# Substitutions in a nanobody against a leech ETS domain-containing protein

The target is an ETS domain-containing protein from Helobdella robusta, possibly a single domain of it: GCSGQIQLWQFLLELLSDAGNSNFISWEGDGGEFKLVDPDEVARKWGEKKSKPNMNYDKLSRALRYYYDKNIMAKVQGKRYAYKFDFVGLAQALQPPSTNG

The starting nanobody, numbered sequentially along its chain, is: QVQLQESGGGVVGPGGSLRLACAFSGRTDGIIIIAWFRQTPGEERDFVAAITIKIGKPSYGDFVEGRFTITRDNAKNTVNLQMNFLKPEDTADYYCAAIARVSPDDLSAYWGQGTQVTVSS

Predicted starting complex, target first:
Amino acid sequence: GCSGQIQLWQFLLELLSDAGNSNFISWEGDGGEFKLVDPDEVARKWGEKKSKPNMNYDKLSRALRYYYDKNIMAKVQGKRYAYKFDFVGLAQALQPPSTNG
Amino acid sequence: QVQLQESGGGVVGPGGSLRLACAFSGRTDGIIIIAWFRQTPGEERDFVAAITIKIGKPSYGDFVEGRFTITRDNAKNTVNLQMNFLKPEDTADYYCAAIARVSPDDLSAYWGQGTQVTVSS
Repeated sequence: GCSGQIQLWQFLLELLSDAGNSNFISWEGDGGEFKLVDPDEVARKWGEKKSKPNMNYDKLSRALRYYYDKNIMAKVQGKRYAYKFDFVGLAQALQPPSTNG
Repeated sequence: QVQLQESGGGVVGPGGSLRLACAFSGRTDGIIIIAWFRQTPGEERDFVAAITIKIGKPSYGDFVEGRFTITRDNAKNTVNLQMNFLKPEDTADYYCAAIARVSPDDLSAYWGQGTQVTVSS
């Protein structure tokens, strides 16, 4: 169901999986690059998902910076509202917890 | 529950070409991305290429430099990796992986068993 456990990067990836969302978030550029075409709408949808009505792009963007240190994504330099997934980091973040060796 | 099977690996000389295939089956309607990674013994996996299944948007690792092309074949439930101008440093086990929705709020990664590519000098 709709739990509060989803991570922001997972939420963004799910939005990007549906071309019907292209008016506010879409894949652009190359190498896993995407753009928040309407960053306020993305933030509002994230707030709805997490039951946080005061969510805005400033808060969302600060949360995204956390992922830079975790190698999940990076900011695309020189492009407003553009970010890039790190697919190695994504695959690592999705590994089942019991697969340690 | 997504199952992946790689094929097309082998031995080729420098400058040669190979075409890898990743066949996916099971609950494929939730697949968001199919990606290729490669790994040499004792090293971490490198990202090679990815493609979004519904949209068809490709992306590539930096070392690819235009030499590889990832495509999807919706009729055959496969994703292919055409590898051209192969170099000895491309020698590795190549794995495909799927990032798929397993429930409305949950994603998981599924991996194939790998296919060996050897570029002999």

Every structure and every effect on binding described here comes from computation, not experiment.

## 1. p.Ile99Arg

The p.Ile99Arg candidate is predicted to be a far worse binder than its parent, the best design so far. In the parent, CDR3 residue Ile99 rests against the target's Leu94. The candidate cannot be placed reliably on the target, so its contacts are unknown. A long, charged side chain probably suits this hydrophobic spot poorly.

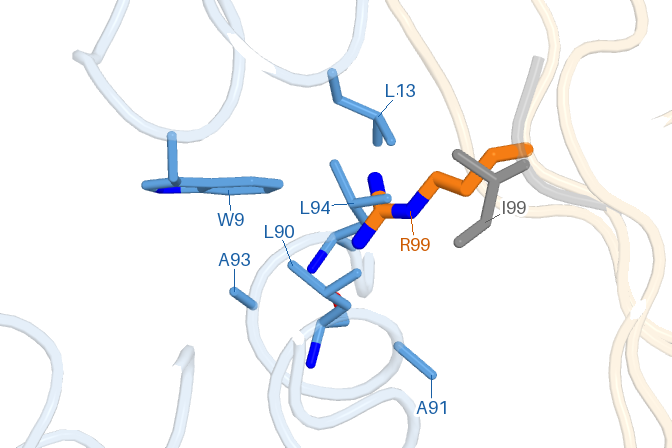
The p.Ile99Arg candidate laid onto the parent's pose near target Leu90 and Leu94, with the old side chain gray, the new one orange and target residues blue. These views use one predicted model apiece and draw its polar contacts as dashes; the discussion ignores those that don't recur across predictions.

## 2. p.Ile99Thr, p.Asp105Ile and p.Ser108Ala

When p.Ile99Thr, p.Asp105Ile and p.Ser108Ala enter CDR3 together, predicted binding declines steeply. In the parent, Asp105 forms a salt bridge with target Lys49 but lies near the like-charged Glu14, while Ser108 only grazes target Leu94. Again, no trustworthy pose emerges. Losing Ile99 is a plausible cause, although the three changes cannot be separated.

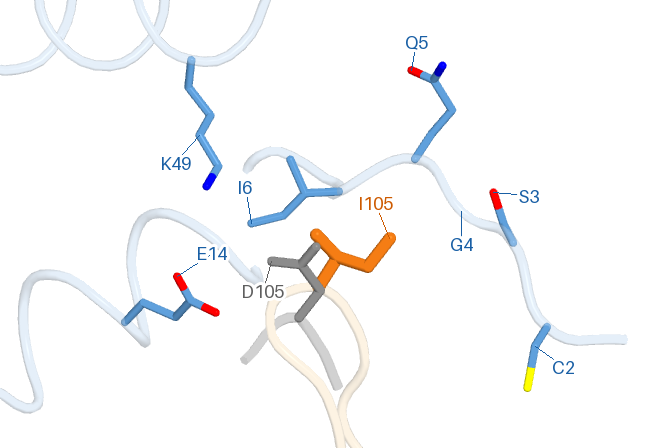
The p.Asp105Ile substitution near target Gly4, Glu14 and Lys49.

## 3. p.Ile99Glu

The predicted affinity conferred by p.Ile99Glu trails that of the parent. Glu99 trades the hydrophobic contact with target Leu94 for a hydrogen bond to target Gln10, and the pose shifts. Other contacts form, but binder Ala50 leaves target Phe87, and binder Arg101 loses its hydrogen bond to target Ser17. With both charges disfavored, position 99 appears to need a nonpolar side chain, and Ile99 stays.

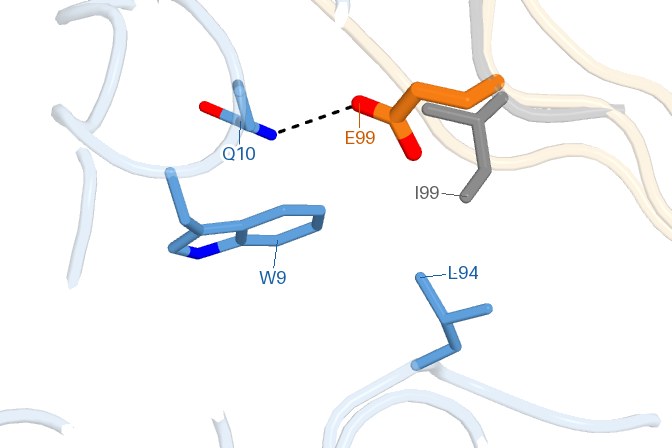
The p.Ile99Glu substitution near target Gln10 and Leu94, with the parent laid onto the new pose.

## 4. p.Asp105Trp

Versus the parent, p.Asp105Trp is expected to bind about equally well. The large ring lies against target Ile6, Phe11, Glu14 and Lys49, and binder Leu107 gains contact with target Leu94. Removing the acid ends both the repulsion from Glu14 and the salt bridge to Lys49, so gains and losses may cancel. The parent is unchanged.

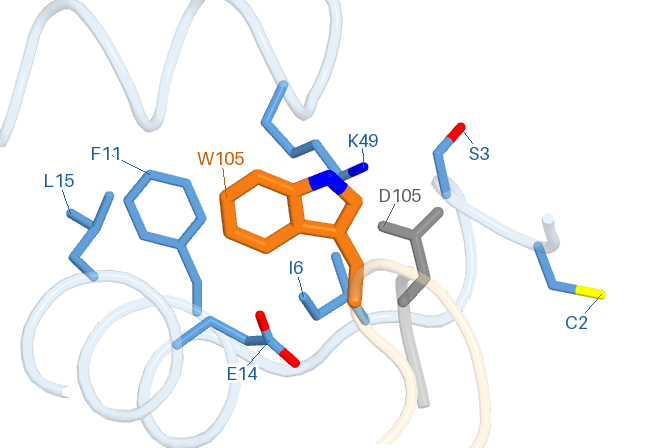
The p.Asp105Trp substitution among target Ile6, Phe11, Glu14 and Lys49.

## 5. p.Ile32Thr

For this binder, p.Ile32Thr is predicted to hinder binding. Ile32 in CDR1 sits against target Ser17, which the smaller threonine scarcely reaches. Binder Arg101 also loses its hydrogen bond to Ser17, and binder Leu107 leaves target Leu13. Nonpolar bulk at position 32 may help seat the neighboring CDR3 loop. The substitution is dropped.

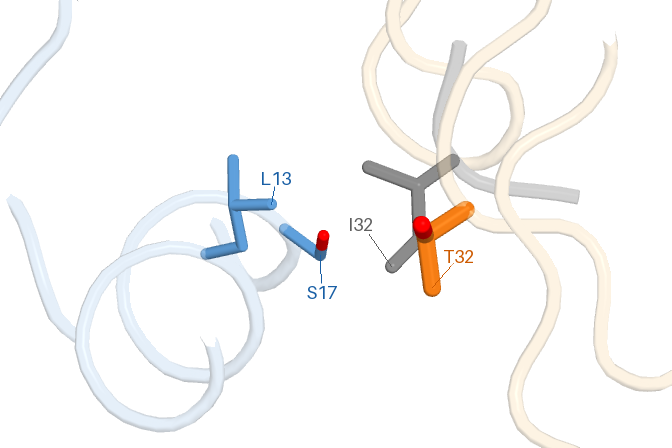
The p.Ile32Thr substitution beside target Leu13 and Ser17.

## 6. p.Ile32Leu, p.Thr52Ile and p.Asp105Thr

The candidate combining p.Ile32Leu, p.Thr52Ile and p.Asp105Thr looks, in the model, like a better binder than the parent. Leu32 keeps the contact with target Ser17, and Ile52 in CDR2 offers target Trp27 a more hydrophobic partner. Thr105 gives up the acid's mixed electrostatics to nestle against target Gly4 and hydrogen-bond to its backbone.

Binder Ile33, Ile55 and Lys57 gain contacts with target Leu13, Ala19 and Trp27, respectively, although binder Arg101 loses its bond to Ser17. No single substitution can take the credit, and all three pass into the new parent.

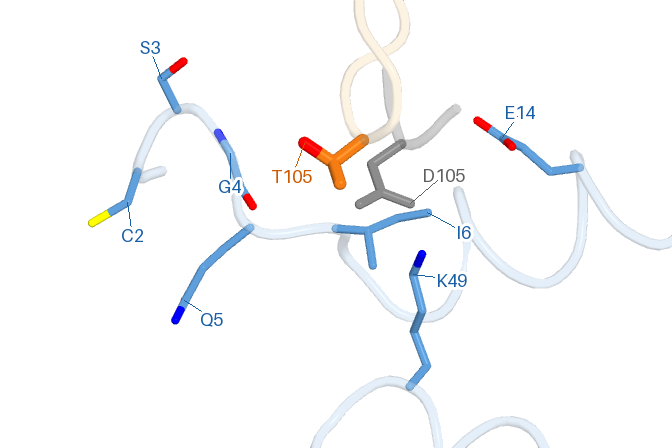
The p.Asp105Thr substitution near target Gly4, Glu14 and Lys49.

## 7. p.Lys54Gln

When p.Lys54Gln is introduced into the parent, modelled binding declines. In CDR2, Gln54 meets target Ser17 more fully than the lysine does, but the backbone of binder Tyr60 loses its hydrogen bond to target Asp30. That loss, or the missing positive charge, may outweigh the local gain. Lys54 is retained.

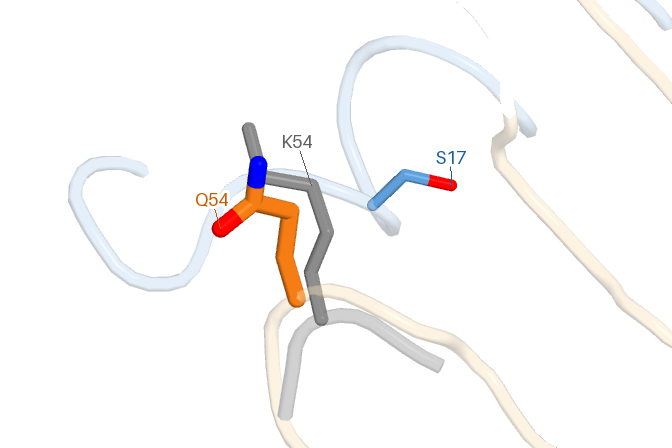
The p.Lys54Gln substitution beside target Ser17.

## 8. p.Ile33Phe, p.Thr105Ser and p.Asp106Asn

The computed affinity conferred by p.Ile33Phe, p.Thr105Ser and p.Asp106Asn falls below the parent's. Phe33 in CDR1 keeps target Leu13 and adds Phe87. Ser105 preserves the hydrogen bond to target Gly4 but now leans on Ile6, and position 106 remains only lightly engaged. Binder Tyr60, however, loses both its hydrogen bond and its packing with target Asp30. The responsible substitution is unclear, and none is kept.

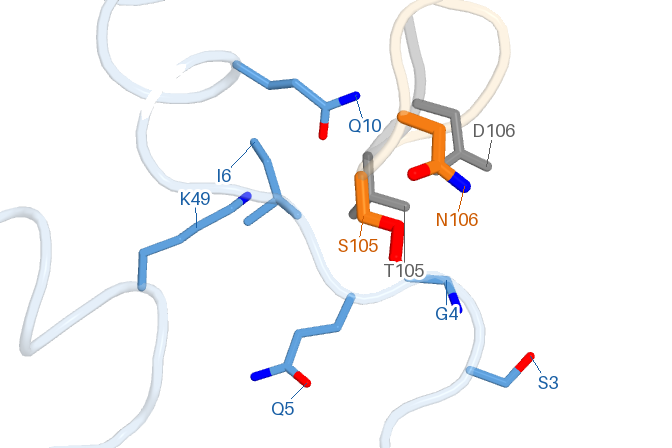
The p.Thr105Ser and p.Asp106Asn substitutions near target Gly4, Gln5, Ile6 and Gln10.

## 9. p.Leu107Ile, p.Ser108Ala and p.Tyr110Met

Versus the parent, the CDR3 combination of p.Leu107Ile, p.Ser108Ala and p.Tyr110Met is predicted to bind worse. Ile107 keeps target Gln10 but loses Leu94. Ala108 has no hydroxyl to bond with the backbone of target Gln95, and Met110 gives up the tyrosine's contact with target Pro97. Binder Tyr60 again parts from target Asp30. These losses probably add up, and the set is discarded.

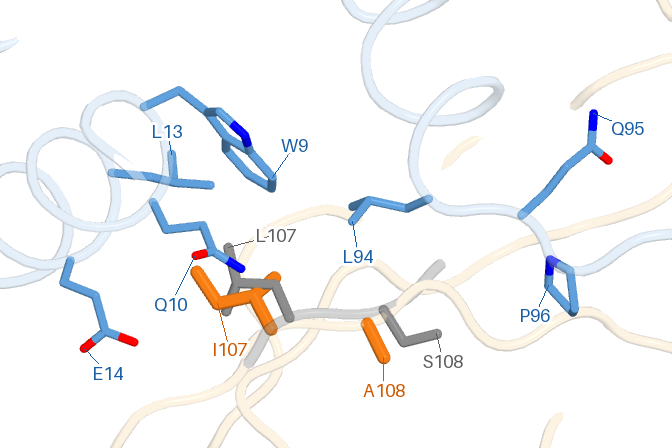
The p.Leu107Ile and p.Ser108Ala substitutions near target Gln10, Leu94 and Gln95.

## 10. p.Ile52Met

For this binder, p.Ile52Met is roughly binding-neutral in the prediction. Methionine lies against target Trp27 as isoleucine does, though binder Ser59 slips away from target Gly31. The ring seems to accept either a branched or a flexible hydrophobic neighbor. Ile52 stays.

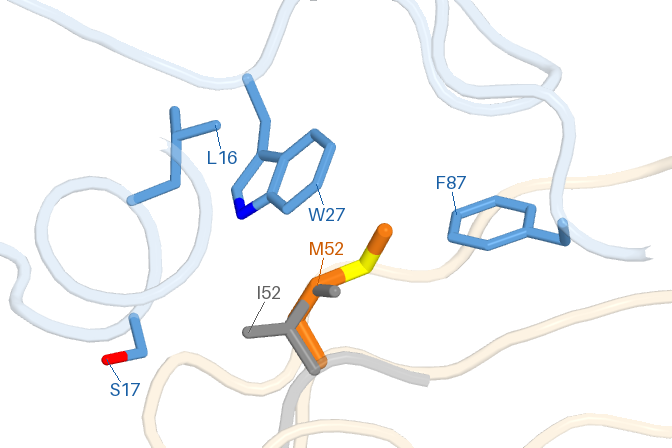
The p.Ile52Met substitution near target Ser17, Trp27 and Phe87.

## 11. p.Ser108Met

The p.Ser108Met candidate looks, by computation, like neither a better nor a worse binder than the parent. Serine's hydrogen bond to the backbone of target Gln95 gives way to nonpolar contact with target Pro96, and binder Thr105 picks up target Ile6. The exchange appears even, suggesting that this hydrogen bond is replaceable. The parent keeps Ser108.

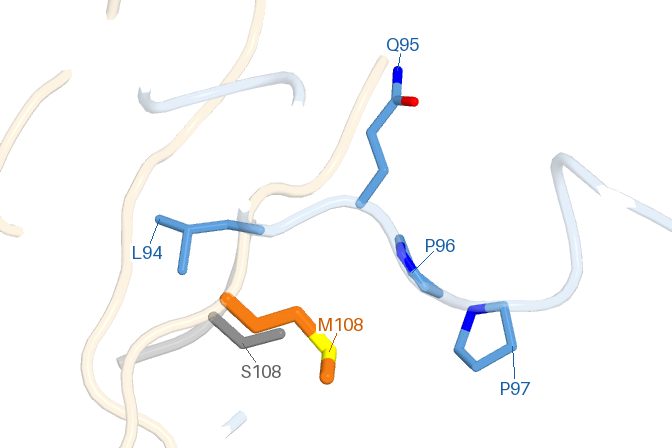
The p.Ser108Met substitution beside target Gln95 and Pro96.

## 12. p.Ile52Gln, p.Arg101His and p.Thr105Phe

When p.Ile52Gln, p.Arg101His and p.Thr105Phe are introduced together, binding is predicted to weaken. Gln52 still meets target Trp27, but with a polar side chain. His101 touches target Glu14 without the salt bridge that Arg101 makes in this parent. Phe105 lies against target Gly4 but cannot supply threonine's hydrogen bond, and binder Ile33 loses target Leu13. Each change could contribute, and none is carried forward.

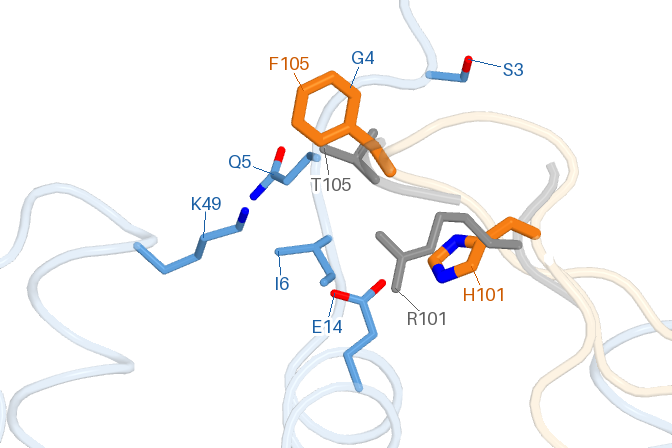
The p.Thr105Phe and p.Arg101His substitutions near target Gly4 and Glu14.

## 13. p.Leu107Met

The predicted affinity conferred by p.Leu107Met exceeds that of the parent. Leu107 touches target Gln10 and Leu94; methionine keeps both and extends to Trp9, Leu13 and Glu14. Its long, unbranched side chain probably follows this helical surface better than leucine or isoleucine can. Met107 joins the parent.

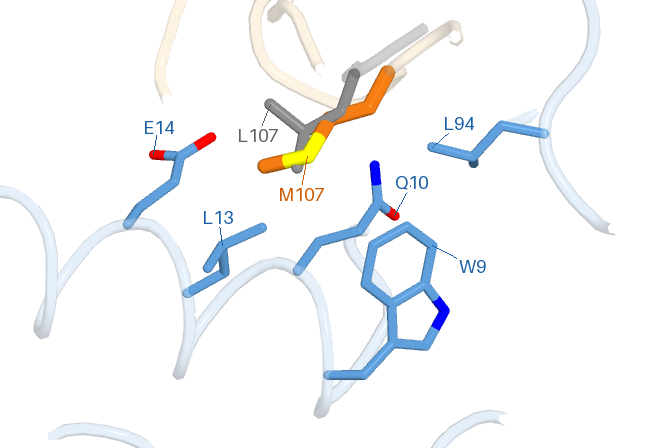
The p.Leu107Met substitution among target Trp9, Gln10, Leu13, Glu14 and Leu94.

## 14. p.Lys57His

Versus the parent, p.Lys57His is computed to bind better. Both side chains lie against target Trp27 from CDR2, and histidine's flat ring may be the better match for tryptophan. The contacts alone do not explain the gain: binder Ser59 and Tyr60 lose hydrogen bonds to the backbone of target Gly31, and binder Met107 leaves target Glu14. His57 is carried forward.

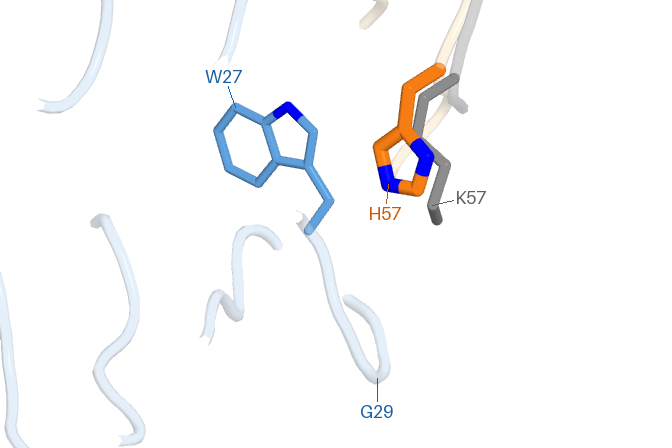
The p.Lys57His substitution near target Trp27 and Gly29.

## 15. p.Arg101Lys, p.Asp106Arg and p.Ala109Ile

For this binder, p.Arg101Lys, p.Asp106Arg and p.Ala109Ile together are predicted to help binding. Lys101 preserves the salt bridge to target Glu14 and also lies against that residue, while Arg106 only brushes target Gln10. The larger Ile109 keeps target Ala91 and Leu94 and reaches Gln95.

Binder Met107 regains Glu14, although binder Leu32, Ser108 and Tyr110 lose their links to target Leu13, Gln95 and Pro97, respectively. Closer packing at 101 and 109 is a plausible explanation, but neither is tested alone. All three substitutions enter the parent.

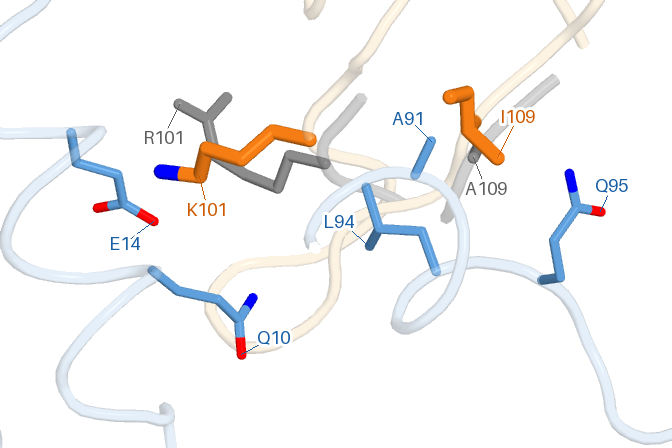
The p.Ala109Ile and p.Arg101Lys substitutions near target Glu14, Ala91, Leu94 and Gln95.

## 16. p.Ile55Phe

The p.Ile55Phe candidate looks like a worse binder than the parent in the prediction. Ile55 in CDR2 touches target Asp18 and Ala19, and phenylalanine adds Ser17 and Trp27. Elsewhere, binder Leu32 gains target Ser17, while binder Thr105 loses target Gln5. The broader contact does not account for the decline, though the ring may fit awkwardly. Ile55 is retained.

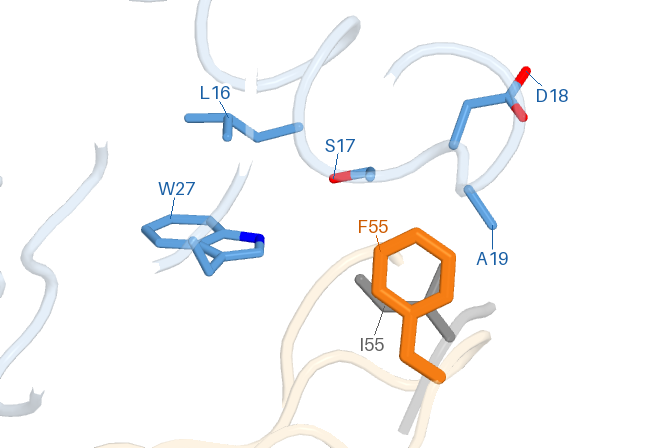
The p.Ile55Phe substitution near target Ser17, Asp18, Ala19 and Trp27.

## The best design and what the target favors

Candidate 15 is the best overall, with a confidently modelled interface and far better predicted binding than the start. It carries p.Ile32Leu, p.Thr52Ile, p.Lys57His, p.Arg101Lys, p.Asp105Thr, p.Asp106Arg, p.Leu107Met and p.Ala109Ile.

Its sequence is: QVQLQESGGGVVGPGGSLRLACAFSGRTDGILIIAWFRQTPGEERDFVAAIIIKIGHPSYGDFVEGRFTITRDNAKNTVNLQMNFLKPEDTADYYCAAIAKVSPTRMSIYWGQGTQVTVSS

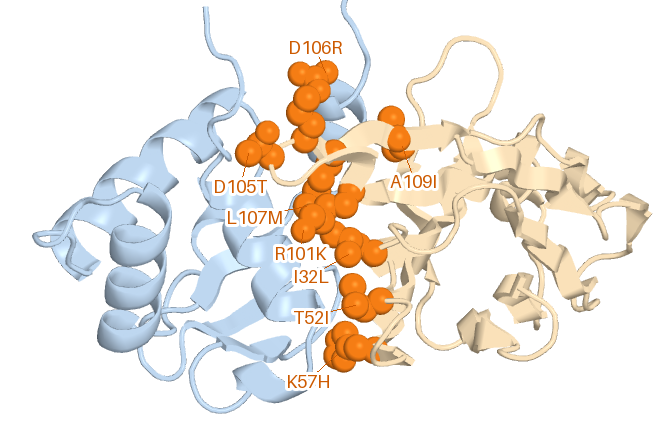
The final complex, with the target pale blue, the binder pale orange and side chains that differ from the start shown as orange spheres.

The predictions favor hydrophobic cover for the target's helices. Binder Ile99 meets Leu90 and Leu94, Ile109 meets Ala91 and Leu94, and a flexible Met107 spans Gln10, Leu13 and Glu14. Binder Ile33 also covers Leu13, while Phe37, Phe47, Ala50 and Trp111 cover the patch from Phe87 to Ala91. Beside target Trp27, the predictions favor isoleucine or methionine at binder position 52 and histidine over lysine at 57.

The favored polar features are a positive side chain at binder position 101 for target Glu14, and a backbone hydrogen bond from binder Tyr60 to target Asp30. Threonine at 105 fits beside target Gly4, Gln5 and Ile6. The preferences at 101, 105 and 109 are less certain, because those residues arrive in combinations.

Above all, the predictions argue against a charge at binder position 99. They also disfavor threonine at 32, glutamine at 54 and phenylalanine at 55. A side chain that touches more of this target is not necessarily an improvement, so each gain needs weighing against changes across the rest of the interface.